# Side-chain replacements in a nanobody designed against the toxin RelE

Target, the addiction module toxin RelE from Gammaproteobacteria: MMLKASWETPQQLKADIGTASILKGGRVVFNIGGNKYRVILSIRYEQQIAWVRFVGTHAQYDTVDAETI

Starting nanobody (VHH): DVQLVESGGGLVQPGGSLRLSCAASGRTDSTFWMGWFRQAPGKEREFIGAILVPLRLVYYALSEKGRFTISRDNSKNTLYLQMNSLRPEDTAVYYCAAHEELILAEGSFGYWGQGTLVTVSS

In silico complex, binder last:
């Protein structure tokens, strides 16, 4: 699933979404829905596009490797 | 419940631009997706795209050709559709819609505005 993003750098993203976790290779982990869900994106900051790698609950997230999924 | 009111529709010449607005009120804090649809006379309703509200990420329908831009102003609870290079075939009623689940499904939008008419004609 490809999404249009507005962030130009990882630093801008972290400043905008302070609870985000910045990972290697342009990956980012988000908590949404009041911590009900985890979302992992791969982000191409130069093109401002993001790819969904994972969407799930906390329990589902605990079973995946955020850097390789 | 979420209430949605579209505005900004009207008559515009081919090649022109128009920005539609959708004001949201009520229980907007549980809304994950806000999106735009349109329905031209005699045609089925067409999904344009939606924004994931918490992260402000935009999904555009595969048929979208890059002439339309979806954005949102969180401070005003207002969704926008910027339409550029308008053509007569863009004439339609444009609807704002909201979806309270994280999984995006075009048929699952549960809250709808009344629509705003856009007419593209000489």
């Amino acid at each position: 699933m490809m999404l249009k993003a507005s962030w130009e750098t990882p630093q801008q993203l972290k400043a905008d979404i302070g609870t985000a976790s910045i990972l290697k290779g342009g990956r980012v982990v988000f908590n949404i829905g009041g911590n009900k869900y985890r979302v992992i994106l791969s982000i191409r900051y130069e093109q401002q596009i993001a790819w969904v790698r994972f969407v799930g609950t906390h329990a589902q997230y605990d079973t995946v490797d955020a850097e390789t999924i | 419940d979420v209430q949605l009111v579209e505005s900004g529709g009207g008559l515009v010449q081919p090649g022109g631009s128009l920005r539609l607005s959708c004001a949201a009120s009520g229980r907007t804090d549980s809304t994950f997706w806000m999106g735009w649809f349109r329905q031209a006379p005699g045609k089925e309703r067409e999904f344009i795209g939606a924004i994931l509200v918490p992260l402000r990420l935009v999904y555009y329908a595969l048929s979208e050709k890059g002439r339309f831009t979806i954005s949102r102003d969180n401070s005003k609870n207002t969704l926008y559709l910027q339409m550029n290079s308008l053509r007569p075939e863009d004439t339609a009623v444009y609807y704002c819609a909201a979806h309270e689940e994280l999984i995006l499904a075009e048929g699952s939008f549960g809250y709808w505005g009344q629509g705003t008419l856009v007419t593209v004609s000489s």

The site was a largely hydrophobic surface formed by the target's strand residues Leu3, Phe30, Ile32, Tyr37 and Val55 and loop residues Met1, Ala5, Trp7 and Gly33. Target Lys4 offered a strand backbone for hydrogen bonding, and target Asp16, in a helix, a negative charge. The nanobody engaged it mainly through CDR2, with support from CDR1 and CDR3. Residues are numbered sequentially along each chain, not by an antibody scheme.

All structures and binding effects described here were computed, not measured. Each variant was built on the baseline, the best design up to that point, and compared with it.

## L57W

Binder Leu57 in CDR2, which lay against target Leu3, Ala5 and Trp7, was replaced with tryptophan. Following L57W, the nanobody was predicted to bind far less tightly, and the baseline stayed as it was. No reliable bound arrangement emerged. The indole ring was probably too large for the space that leucine filled.

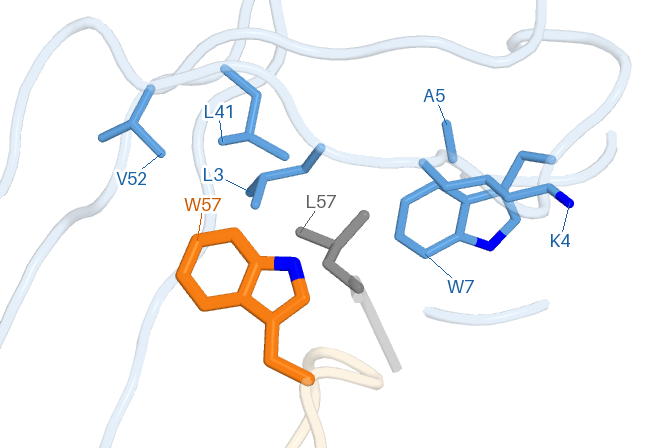
L57W with target Leu3, Ala5, Trp7 and Leu41, showing the old side chain in gray, the new one in orange and target residues in blue. Here and below, any dashes link polar atoms that lie close in one sampled model; the text goes by what most predictions agree on, which may be fewer bonds.

## L55V

Binder Leu55 in CDR2, which rested on target Phe30 and Ile32, became valine. The bottom line was poorer predicted binding, so leucine stayed. Val55 touched target Trp7 and Ile17 instead, while binder Leu52, Leu57 and Tyr60 gained contacts with target Ile32, Leu41 and Lys4, respectively. These gains apparently did not make up for the shorter side chain losing leucine's partners.

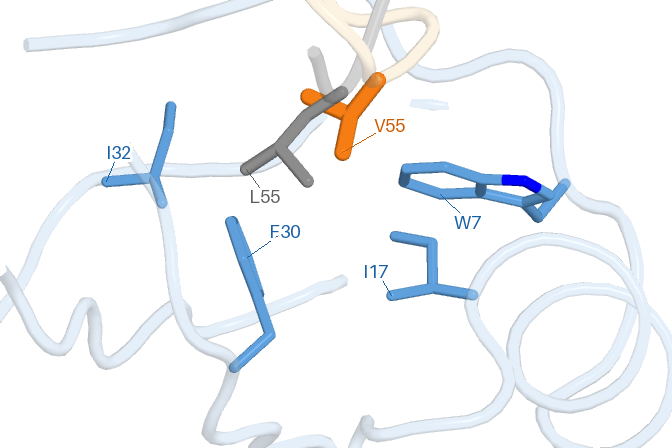
L55V with target Trp7, Ile17, Phe30 and Ile32.

## H99S

Serine replaced binder His99, a CDR3 residue with no consistent target contact. With H99S, the modelled complex was more stable, and this variant became the baseline. Ser99 made no lasting contact either, so the contacts did not explain the gain. A smaller residue may have let CDR3 settle more favorably.

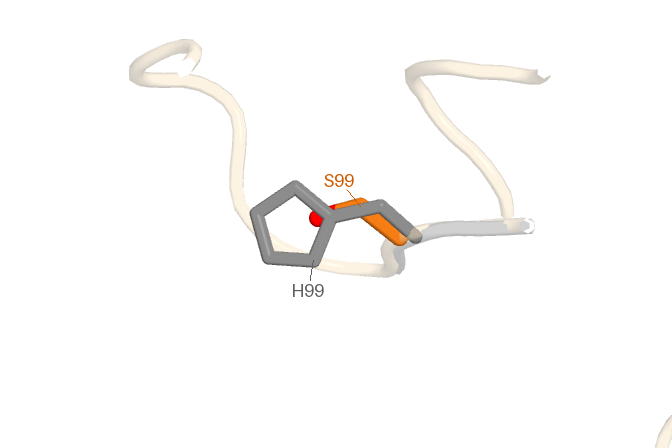
H99S, with no target residue near enough to be drawn.

## R56G

Binder Arg56 in CDR2, which formed a salt bridge with target Asp16, became glycine. Under R56G, predicted affinity held about steady, and the replacement was not kept. Gly56 had no salt bridge and only grazed target Lys4. On this baseline, the charge pair may have added little, or glycine's backbone freedom may have offset its loss.

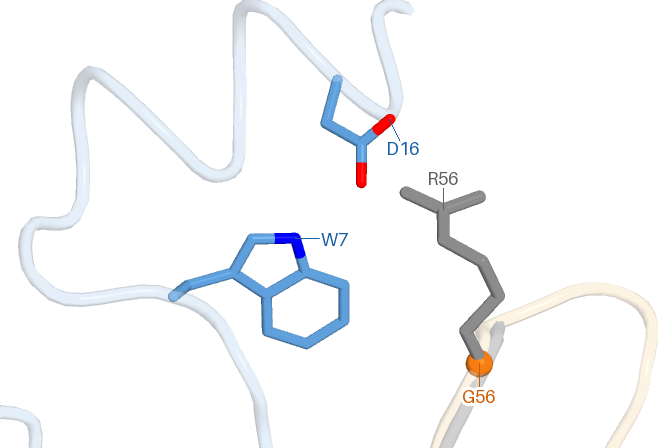
R56G with target Trp7 and Asp16.

## L55F

Phenylalanine replaced binder Leu55, the partner of target Phe30 and Ile32. This variant was expected to bind much less tightly and was set aside. It could not be placed on the target with confidence. Taken with the valine result, this suggested that hydrophobicity alone was insufficient and that leucine's size and shape mattered.

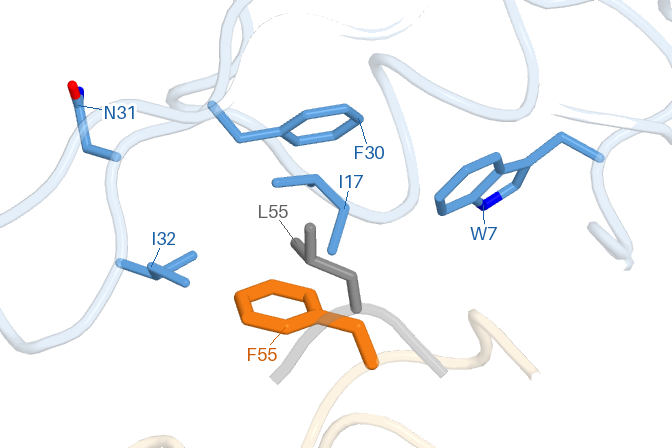
L55F, laid onto the earlier design's pose, with target Trp7, Ile17, Phe30 and Ile32.

## V58S

Binder Val58 in CDR2, whose backbone was hydrogen-bonded to that of target Lys4, became serine. The net result was essentially unchanged predicted binding, and the baseline kept valine. Ser58 made the same hydrogen bond. Because that bond used main-chain atoms, it probably depended little on which of these side chains was present.

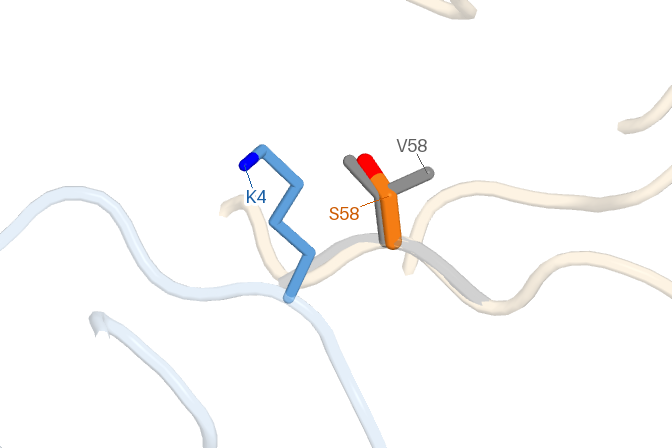
V58S with target Lys4.

## Y59M

Binder Tyr59 in CDR2, which sat against target Met1 and Leu3, was replaced with methionine. Once the nanobody acquired Y59M, the computed complex was far less stable, so tyrosine stayed. The variant had no well-defined binding position. A flexible chain, although hydrophobic, probably could not reproduce the flat packing surface of the ring.

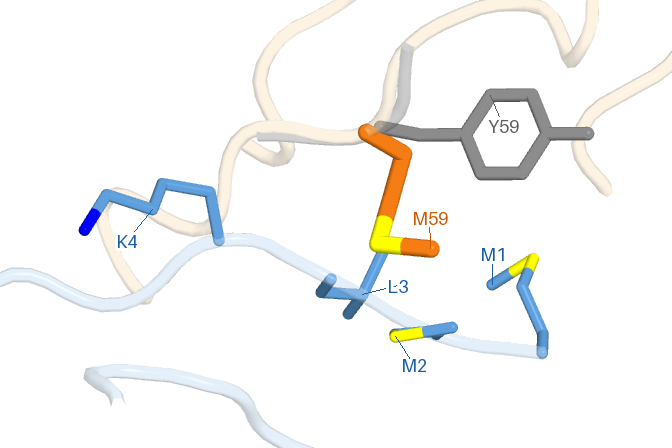
Y59M, laid onto the earlier design's pose, with target Met1, Met2, Leu3 and Lys4.

## L55E

Glutamate took the place of binder Leu55, which contacted target Phe30 and Ile32. Under L55E, predicted affinity fell sharply, and the baseline stood. No trustworthy model of the complex resulted. Burying a carboxylate among nonpolar side chains strips away its water without supplying a partner, a likely reason for the loss.

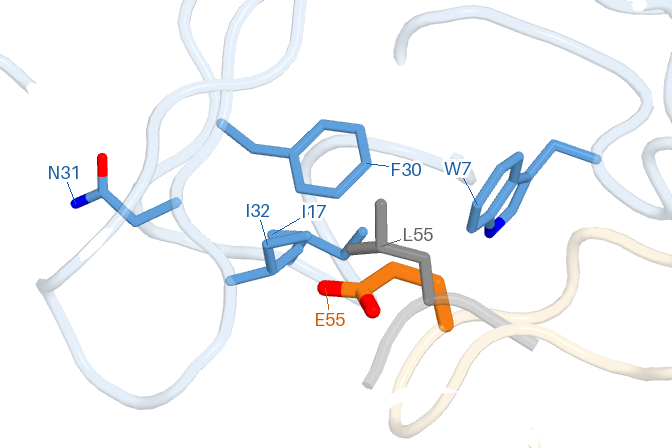
L55E with target Trp7, Ile17, Phe30 and Ile32.

## Y59L

Binder Tyr59, the neighbor of target Met1 and Leu3, became leucine. Following Y59L, the nanobody was predicted to bind less tightly, and the replacement was dropped.

Leu59 touched target Leu3 and Ala5, and the nanobody shifted on the site. Binder Leu52 met target Ile32, binder Leu57 met target Phe30, and binder Tyr60 formed a backbone hydrogen bond with target Lys4. However, binder Phe32 lost target Gly33, binder Trp33 lost target Met1, and the salt bridge from binder Arg56 to target Asp16 broke. Tyrosine thus seemed to help set the orientation of the whole interface.

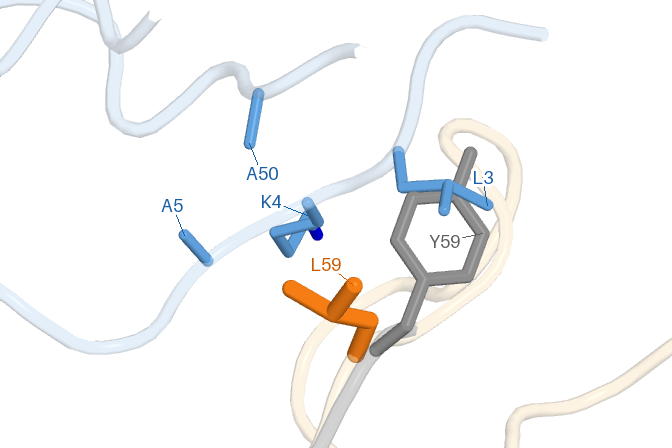
Y59L, with the old binder laid onto the new pose, beside target Leu3, Lys4, Ala5 and Ala50.

## L57P

Proline replaced binder Leu57, which nestled against target Leu3, Ala5 and Trp7. The bottom line on L57P was much poorer predicted binding, so leucine remained. Pro57 still touched target Leu3 and Trp7 but not Ala5. Binder Phe32 also lost target Gly33, and binder Leu102 lost target Ile32. Proline's short reach and constrained backbone probably disturbed the seating of CDR2, with effects on the other loops.

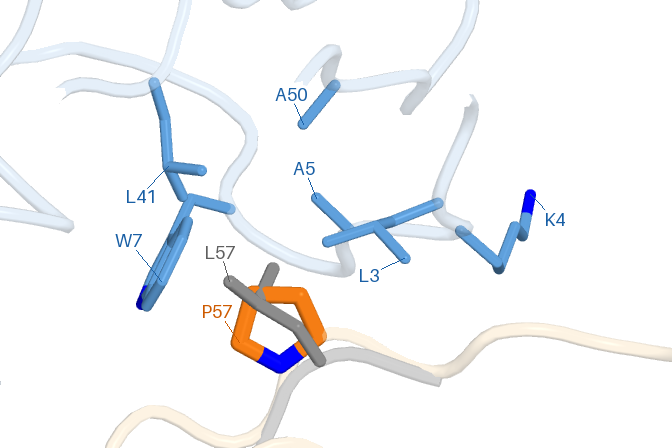
L57P with target Leu3, Ala5, Trp7 and Leu41.

## Y59W

Binder Tyr59, in contact with target Met1 and Leu3, became tryptophan. With this replacement, the modelled complex was far less stable, and the baseline was unchanged. Trp59 touched the same target residues, so the contacts did not account for the drop. The larger ring may have fitted poorly, or tyrosine's hydroxyl may have mattered.

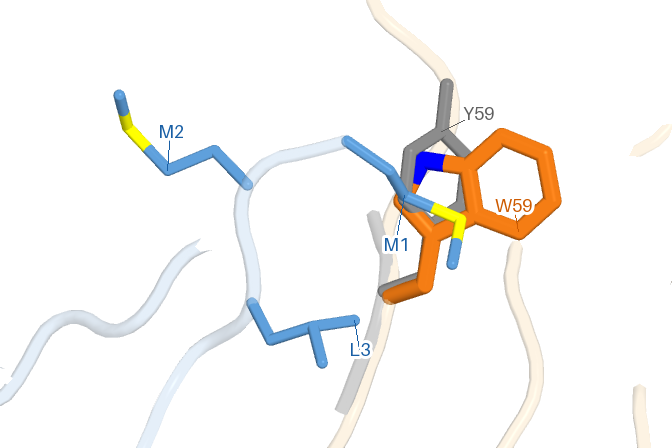
Y59W with target Met1, Met2 and Leu3.

## P54V

Binder Pro54 in CDR2, which leaned on target Ile32, was replaced with valine. Under P54V, predicted affinity went up, and the replacement joined H99S in the baseline. Val54 kept the contact with target Ile32, and neighboring binder Leu55 now also reached target Ile17. Removing proline's constraint plausibly let the loop seat that leucine more fully on the hydrophobic surface.

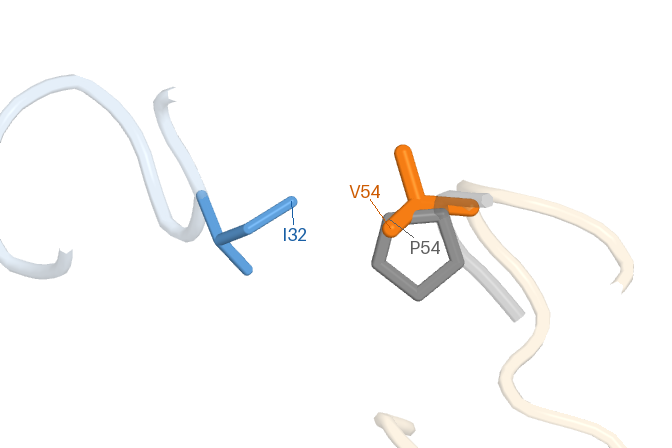
P54V with target Ile32.

## A105S

Binder Ala105 in CDR3, which had no persistent target contact, became serine. Following A105S, the nanobody was expected to bind about as tightly as the baseline, which retained alanine. Ser105 did not engage the target either, so its hydroxyl presumably had little to add or disrupt.

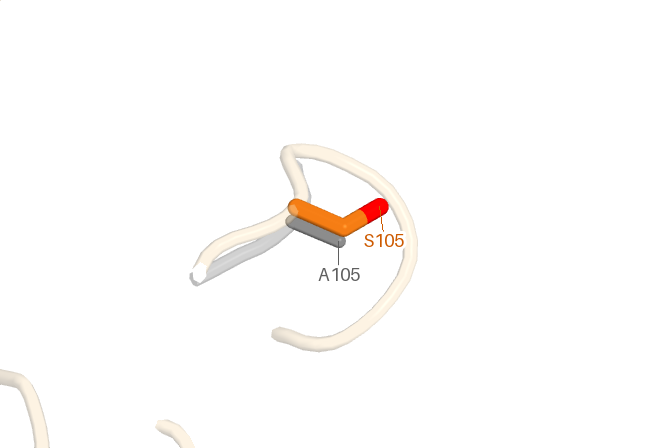
A105S, with no target residue near enough to be drawn.

## R56Y

Tyrosine replaced binder Arg56, the salt-bridge partner of target Asp16. The upshot was poorer predicted binding, and arginine stayed. Tyr56 only brushed target Lys4 and Ser6, and binder Leu55 lost its contact with target Ile17. The neutral ring apparently gave up the charge pair and unsettled nearby packing for little return.

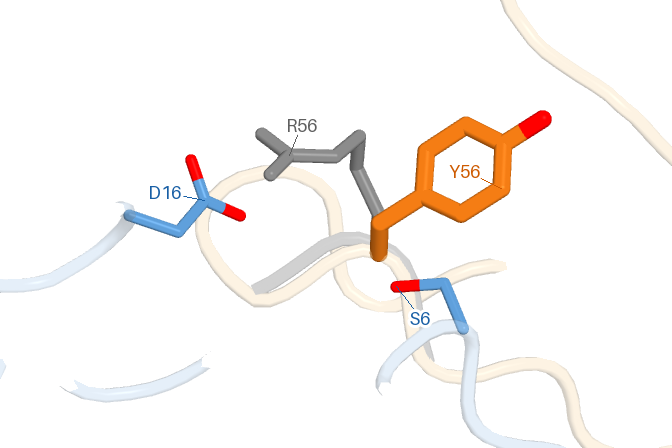
R56Y with target Ser6 and Asp16.

## F32T

Binder Phe32 in CDR1, which lay against target Ile32 and Tyr37, became threonine. Once the nanobody carried F32T, the computed complex was less stable, so the replacement was not adopted. Thr32 made no sustained contact with the target. It was probably too short to reach the surface that the phenyl ring had covered.

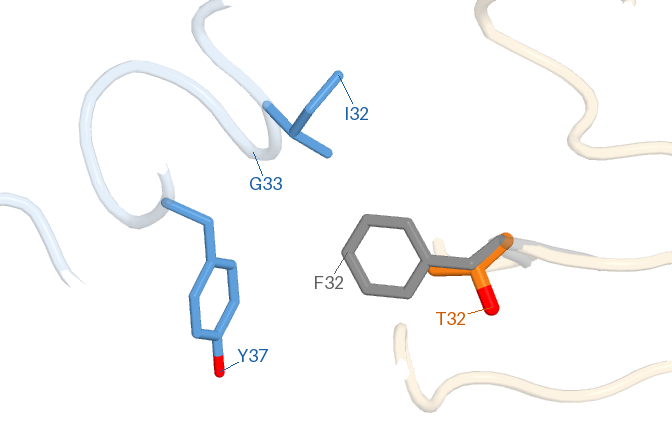
F32T with target Ile32, Gly33 and Tyr37.

## R56G in the presence of P54V

Binder Arg56, still paired with target Asp16, was again replaced with glycine, now on the baseline containing Val54. Under R56G, predicted affinity went down this time, and arginine was retained. As before, Gly56 lost the salt bridge and made only glancing contact with target Lys4, so the contacts did not explain the difference. Possibly a loop no longer stiffened by Pro54 was less able to tolerate glycine's flexibility.

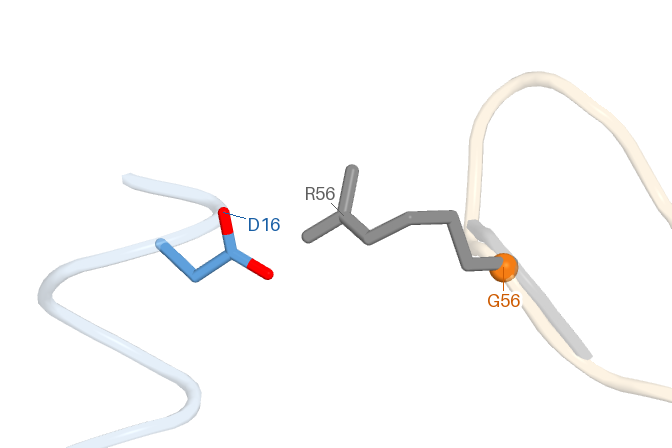
R56G with target Asp16.

## S108G

Binder Ser108 in CDR3, which had no regular contact with the target, became glycine. Following S108G, the nanobody was predicted to bind about as tightly as before, and serine stayed. Gly108 likewise made no steady contact, consistent with a position that contributed little to the interface.

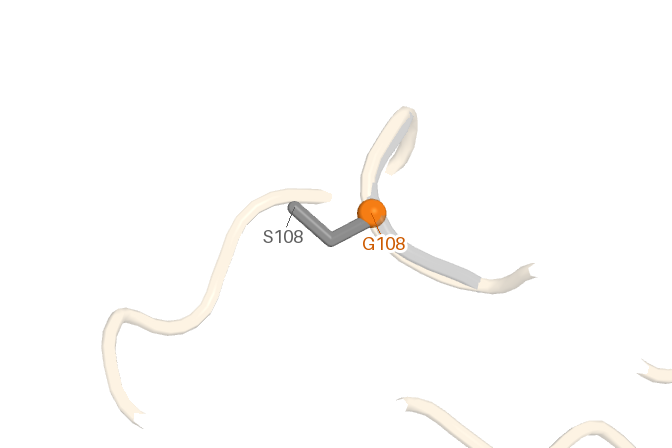
S108G, with no target residue near enough to be drawn.

## The final design: H99S and P54V

The best design overall carried H99S and P54V. It was predicted to bind far better than the starting nanobody, and its interface was modelled with confidence.

Final sequence: DVQLVESGGGLVQPGGSLRLSCAASGRTDSTFWMGWFRQAPGKEREFIGAILVVLRLVYYALSEKGRFTISRDNSKNTLYLQMNSLRPEDTAVYYCAASEELILAEGSFGYWGQGTLVTVSS

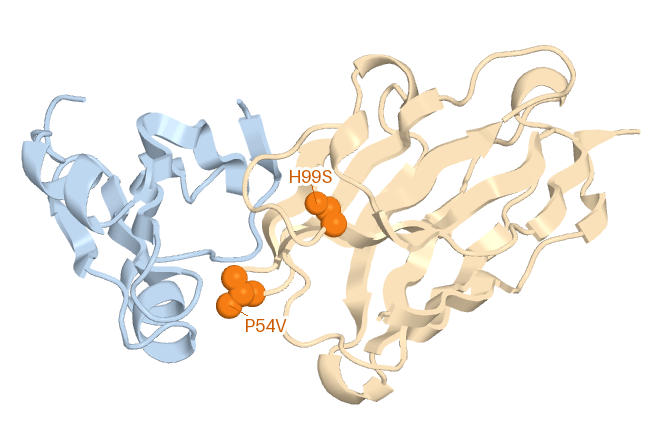
The whole final complex, with the target in pale blue, the binder in pale orange and the side chains changed by H99S and P54V as orange spheres.

## What RelE wanted from a binder

The predictions favored a CDR2 with closely fitted hydrophobic side chains. Binder Leu55 covered target Ile17, Phe30 and Ile32, binder Leu57 met target Leu3, Ala5, Trp7 and Leu41, and binder Tyr59 lay on target Met1 and Leu3. Every replacement tried at these positions weakened predicted binding. Around this core, an aromatic ring at binder position 32 was preferred to threonine against target Ile32 and Tyr37. Binder Trp33 and Leu104 touched target Met1, and binder Leu102 touched target Tyr37 and Val55, but these positions were never varied.

Among the polar contacts, the backbone hydrogen bond to target Lys4 accepted either valine or serine at binder position 58. Arginine at binder position 56, paired with target Asp16, was favored over glycine and tyrosine once Val54 was present, so a replacement that looked neutral on one baseline proved costly on another. Both predicted gains appeared to act indirectly: valine at binder position 54 beside a key leucine, and serine at position 99 without a steady target contact. Small changes at binder positions 105 and 108 made little difference.

Overall, the predictions favored keeping the binder's Phe32, Val54, Leu55, Arg56, Leu57, Tyr59 and Ser99. They weighed against larger rings or smaller side chains at positions 55, 57 and 59, a negative charge at 55, and proline at 54 or 57.